Variants of a minibinder against a Flavobacterium lipid-binding hydrolase

The target was a lipid-binding hydrolase from Flavobacterium: MTKLNIKKIIVALFAIATAVSCDNQGYDDYNPGSTPTQALNGEWFIDISDADGNVLAQHTLHKTYDTNDGDGTMYLSDRIGPGADDFSGYYLESKVQTNVPNFTFSANDVENAADGTRVTITNGKIIKGAGHSRTGVVTDSIYFEGEFDYDPGNKIIFAGHRRTGFNEDEF

The starting minibinder was: SSARDFINFMKRMVDRIKERGMKRLDKETIKAIYDFAKKHGLSQVDAFQMMQTLQAAVRDPEVIEAEIDRLEAELNEEEANN

Co-folded model of the target and the binder:
Amino acid sequence: MTKLNIKKIIVALFAIATAVSCDNQGYDDYNPGSTPTQALNGEWFIDISDADGNVLAQHTLHKTYDTNDGDGTMYLSDRIGPGADDFSGYYLESKVQTNVPNFTFSANDVENAADGTRVTITNGKIIKGAGHSRTGVVTDSIYFEGEFDYDPGNKIIFAGHRRTGFNEDEF
Amino acid sequence: SSARDFINFMKRMVDRIKERGMKRLDKETIKAIYDFAKKHGLSQVDAFQMMQTLQAAVRDPEVIEAEIDRLEAELNEEEANN
């Protein structure tokens, strides 16, 4: 019989937590036609890790979409449904500045609308054709680093690929 | 013990979620999670899993409370057998 410690308790609770997670239906973040940030907009399956390469979460659905503020910004978000806690990863919903011709984005100490914390996004980059879907279809890649104010000094790594929309590429 | 401290912390966080009627974790609670993890030398993976557990408790606190109680009973039995 193995002695309980904090980490064993965390693992046990996390296993129950994942078993009770509700299915979230995606909701449309409909944005027809072109926007200033359209080339950077999309839906992304993202793996999340710490700076040492330890995996925190896999295949989390993120979205990028124009703020409609007329200022070249877009939201970077892992909101997957209309509920207040319908987020797939780190709970992120933040306005980022874009450089559309270079396919880059960033934010310095901005509000995270998901939870009222502050976040910094660095080294945001989309590379056309550099990603692969679950079945190996060529798609775009996305990368960014996040530093959250509740965990200062620790970068979180986000890397993934553009959602293809084919059923066999879903998780 | 550290395990007892953790169980008591998690109970306090679930109680906060229920008392405040949280629809999502507030920033005070998220900070408390990461402060606890730092104080006890837990990794970022540990802290993230704690946060995800308490996010699930927002939706279904009774299931999370039941598992906490089960783990506490196991800890109590270990301590009684020493």

All structures and outcomes here were predicted rather than measured, and real binding may differ.

1. Judged against the starting design, the Y34A variant's predicted hold on the target was far looser. Y34, on binder helix 2, had rested against target Y150 and D151, and with alanine the binder could not be placed reliably. The ring probably supplied important packing against that target loop. The starting design remained the incumbent.

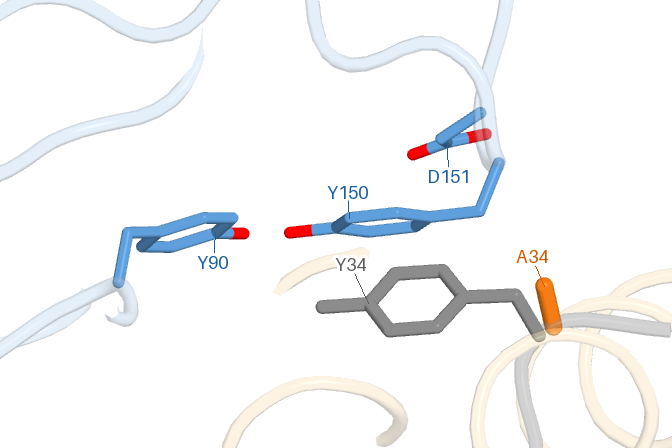
Y34A beside target Y90, Y150 and D151, with the old side chain gray, the new one orange and target residues blue. Each close-up shows one of several predicted models, with close polar atoms joined by dashes; the text counts only contacts that most of the models share.

2. With R24V engineered in, the binder was predicted to be a tighter partner. This loop arginine had touched target D85 and hydrogen-bonded to the backbone of A113 and A114, but sat near the target's positive R79. Valine lay against target Y91 instead. Relief of repulsion and a new hydrophobic contact plausibly outweighed the lost bonds, and R24V was carried forward.

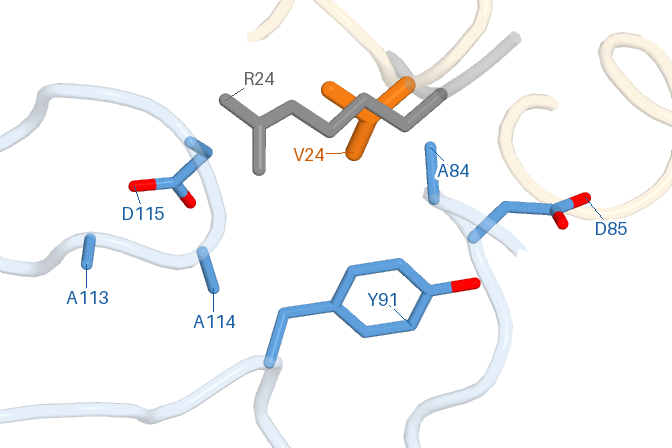
R24V among target D85, Y91, A113 and A114.

3. With H40I/R59K, binding was expected to fall well below the incumbent's. Binder H40 had packed against target I6, which isoleucine only grazed. R59, on binder helix 3, had formed salt bridges with target D85 and D86, whereas lysine met V20. The binder shifted, and its helix 1 lost contacts with target N5, I6 and L13. Neither substitution could be blamed alone, and both were dropped.

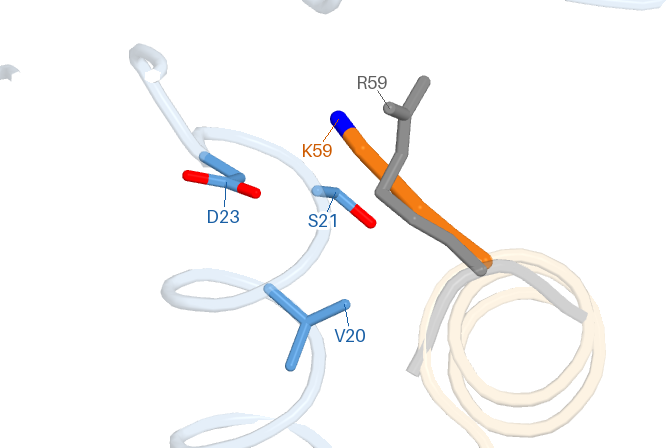
R59K near target V20, S21 and D23, with the old binder superposed on the new pose.

4. For predicted binding, E74W was strongly detrimental. E74, on binder helix 4, had leaned on target L4, and the variant gave no trustworthy complex. A bulky indole may fit poorly beside the target's N-terminus, although the original contact hardly explained so large a loss. Glutamate stayed.

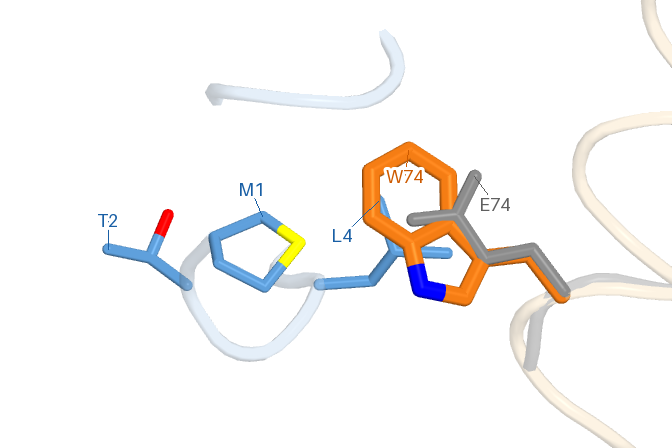
E74W overlaid on the earlier pose, near target M1, T2 and L4.

5. Compared with the incumbent, Q55W/E74Y had a looser modelled grip. On binder helix 3, W55 kept glutamine's contact with target Y91 and added D85. Binder Y74 still touched target L4 and hydrogen-bonded to the backbone of M1 and T2. However, binder V24 left target Y91, and binder E78 lost its packing against target L4. The larger rings may have displaced useful neighbours, and neither was kept.

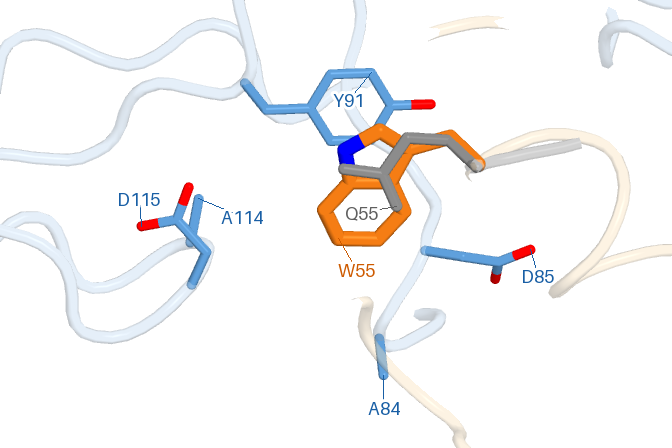
Q55W with target D85, Y91 and D115.

6. Introducing L25E made the binder a much looser partner in the prediction. This loop leucine had only brushed target D115, while glutamate settled against both Y91 and D115. Hydrogen bonds appeared elsewhere, but binder M51 lost target Y90. Placing a carboxylate beside an aspartate probably cost more than the new contacts returned, and the incumbent stood.

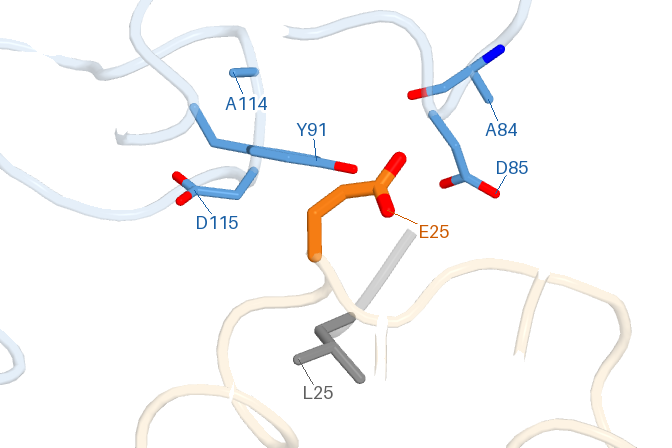
L25E near target D85, Y91 and D115.

7. For E67Q/N82M, binding was expected to decrease sharply relative to the incumbent. E67, on binder helix 4, had lain against target L13 and I16, while the binder's terminal N82 had no consistent partner. The variant had no dependable binding mode and was set aside. Position 67 seemed the likelier cause, but the pair could not establish that.

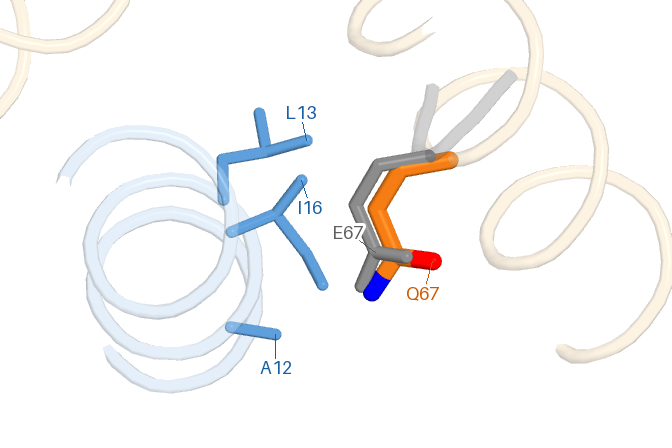
E67Q facing target A12, L13 and I16.

8. On its own, E67V was highly detrimental to computed binding. Valine might seem a natural match for target L13 and I16, yet the binder's placement became uncertain. Glutamate's methylenes can pack against such residues while its charge stays solvated, and the short, branched valine is less suited to a helix. Given the glutamine variant, both reach and charge may have mattered. E67 was retained.

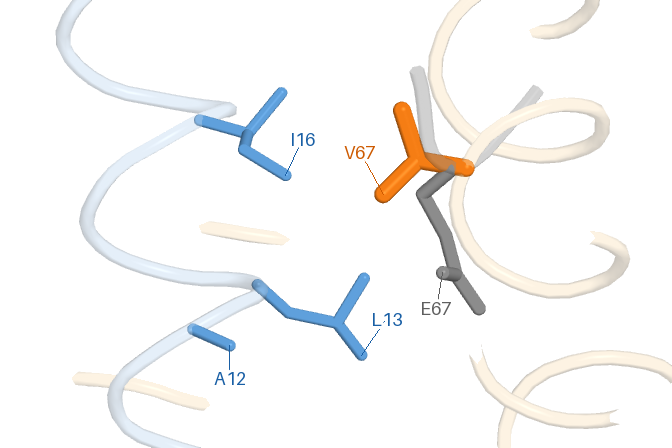
E67V facing target A12, L13 and I16.

9. Against the incumbent, the D46N variant's predicted hold was far weaker. D46, on binder helix 3, had contacted target K7 and I10 and formed a salt bridge with the lysine. With asparagine, no convincing complex emerged. Because the amide preserves size while removing charge, the salt bridge was probably what counted. Aspartate stayed.

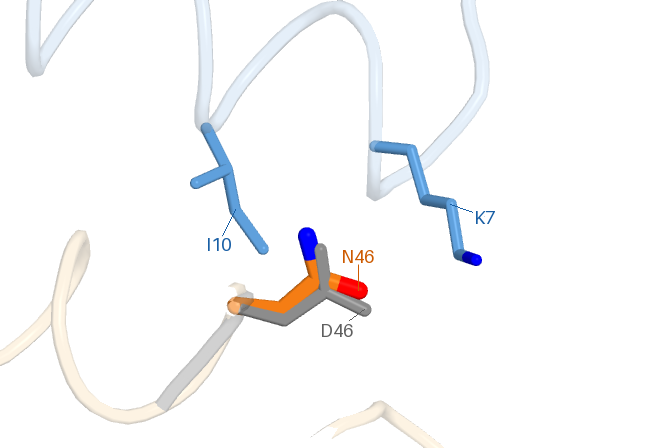
D46N overlaid on the earlier pose, beside target K7 and I10.

10. Carrying H40L/M51W, the binder was modelled as a far looser partner. Binder H40 had touched target I6, and M51, on binder helix 3, had touched target Y90. Tryptophan may have been too large, or leucine a poor replacement for histidine, but without a reliable structure these could not be distinguished. The incumbent was unchanged.

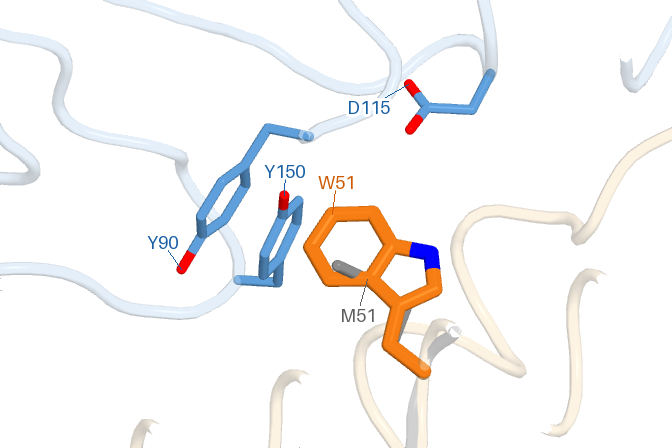
M51W overlaid on the earlier pose, among target Y90, D115 and Y150.

11. With K31F/Q44T, binding was expected to increase over the incumbent's. On binder helix 2, K31 had lacked a stable partner, whereas phenylalanine lay against target D149 and Y150. On binder helix 3, threonine only skimmed target D50, D151 and N154, which glutamine had engaged. The added aromatic packing was an appealing explanation, though neither substitution was tested alone. Both were carried forward alongside R24V.

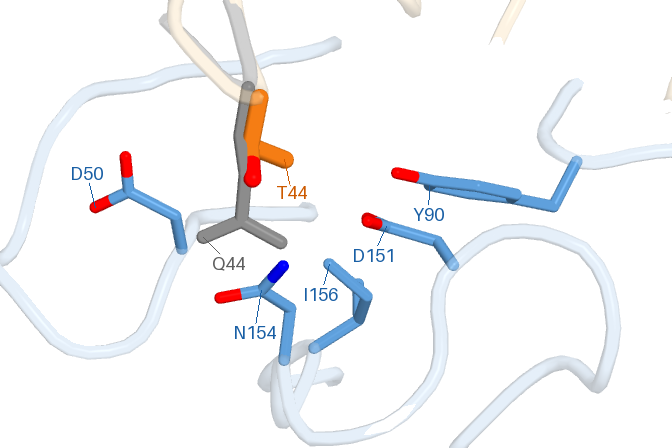
Q44T near target D50, D151 and N154.

12. For predicted binding, R59K/E78W was severely detrimental. Binder R59 had paired with target D85 and D86, while E78, on binder helix 4, had packed against target K3 and L4 and hydrogen-bonded to the L4 backbone. The variant could not be positioned with confidence and was dropped. Disturbing either set of polar contacts might have been responsible.

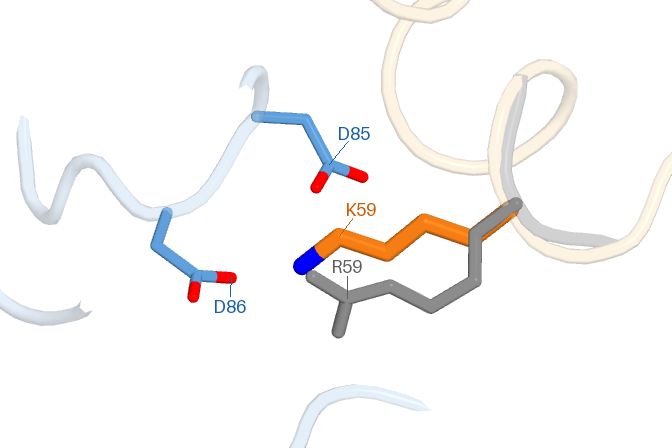
R59K overlaid on the earlier pose, beside target D85 and D86.

13. Judged against the incumbent, S2A/Q55R had a firmer predicted hold. Binder A2 touched target I6 just as serine had. Binder R55 preserved the contact with target Y91 and added a hydrogen bond to the Y90 backbone and a salt bridge with D115. A long cation seemed well suited to this aromatic, acidic patch, although alanine might also have stabilized binder helix 1. This variant became the incumbent.

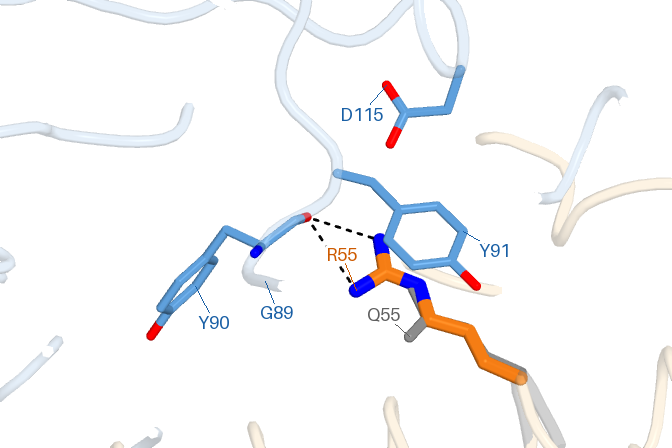
Q55R among target Y90, Y91 and D115.

14. With L25H/R59T built in, the binder was expected to be a much weaker partner. Binder H25 reached target D85 and Y91, where leucine had merely grazed D115. Binder position 59 exchanged what was by then a glancing contact with target D85 for one with V20. Binder V24 lost target A84 and Y91, suggesting that histidine had crowded its neighbour, though threonine could also have contributed. Neither was kept.

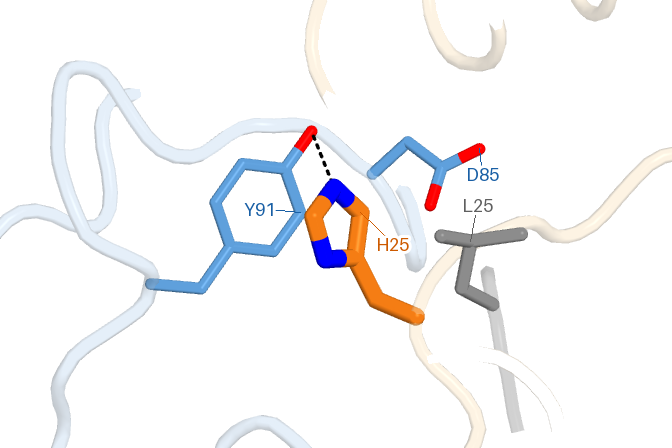
L25H beside target D85 and Y91.

15. For K27Y/M51Y, computed binding fell far below the incumbent's. Binder position 27 touched target T117 with either side chain. Binder Y51 hydrogen-bonded to target D115 but gave up methionine's packing against Y90 and Y150. Binder T44 and R55 also lost their hydrogen bonds to target D151 and the Y90 backbone, respectively. Those losses perhaps outweighed the gains, and the pair was discarded.

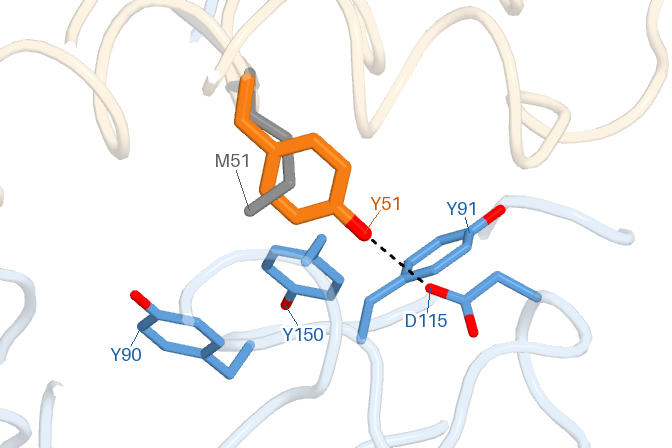
M51Y among target Y90, D115 and Y150.

16. For modelled binding, Q49Y/A56L was essentially neutral. On binder helix 3, Y49 covered target I10 and F14 as glutamine had, and L56 extended alanine's contact with target A17 to V20. Binder D46 lost its packing against target K7. Extra bulk along the target helix apparently brought no net benefit, and the incumbent stayed.

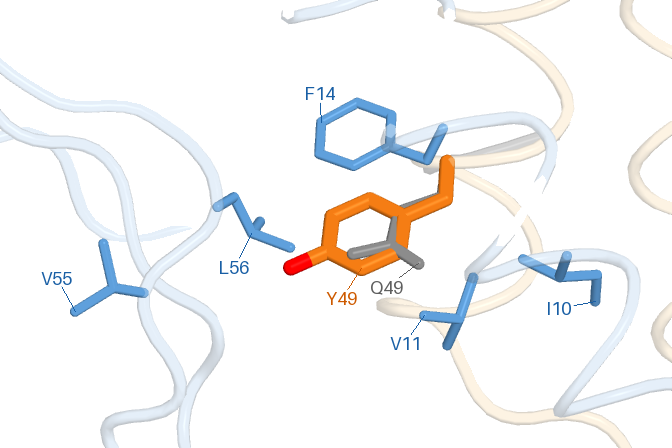
Q49Y near target I10, V11 and F14.

17. Relative to the incumbent, the F6L/M51F variant's predicted hold was neither firmer nor looser. On binder helix 1, L6 kept phenylalanine's contacts with target I6, I9 and I10. Binder F51 retained target Y90 and traded Y150 for Y91. Binder L25 and I30 also gained target Y91, while binder R55 lost its salt bridge and backbone hydrogen bond. These changes may have cancelled, and the pair was not adopted.

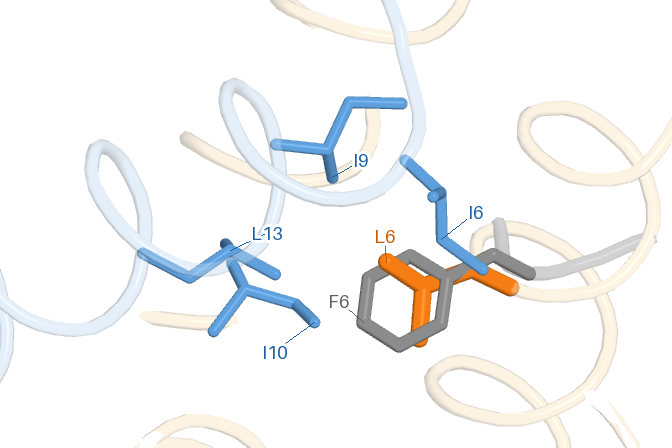
F6L facing target I6, I9, I10 and L13.

The best design overall carried S2A/R24V/K31F/Q44T/Q55R and was predicted to bind far better than the start, with a confidently modelled interface: SAARDFINFMKRMVDRIKERGMKVLDKETIFAIYDFAKKHGLSTVDAFQMMQTLRAAVRDPEVIEAEIDRLEAELNEEEANN

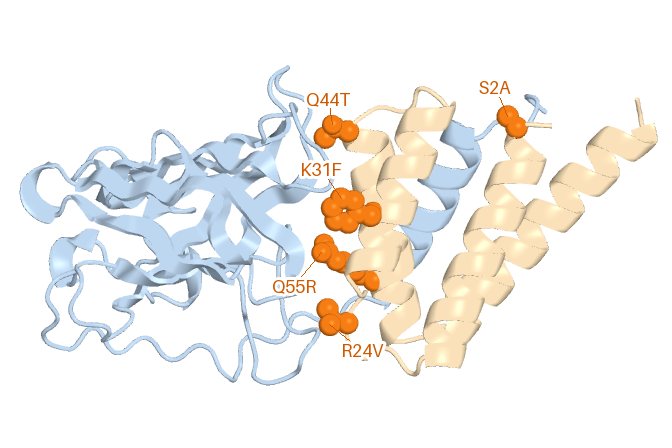
The final complex, with the target pale blue, the binder pale orange and side chains that differ from the start as orange spheres.

The predictions favored a binder that engaged both the target's N-terminal helix and its tyrosine-bearing loops. Along the helix, binder F6, M10, M50, I68 and L71 supplied hydrophobic packing. Acidic residues mattered there too: binder D46 opposite target K7, binder E67 against target L13 and I16, and binder E74 beside target L4.

At the loops, the predictions favored an aromatic ring at binder position 34 against target Y150, and a small hydrophobic residue at binder position 24 against target Y91. Binder F31 beside target Y150 and binder R55 opposite target D115 also fitted, although each arrived with a second substitution.

The changes to avoid were truncating binder Y34, neutralizing D46, replacing E67, putting tryptophan at 74 or placing an acid at 25. Replacing binder H40 or R59, or putting tyrosine or tryptophan at 51, also fared poorly, but only pairs tested these. Added contacts alone did not ensure better predicted binding, particularly when neighbouring residues lost theirs.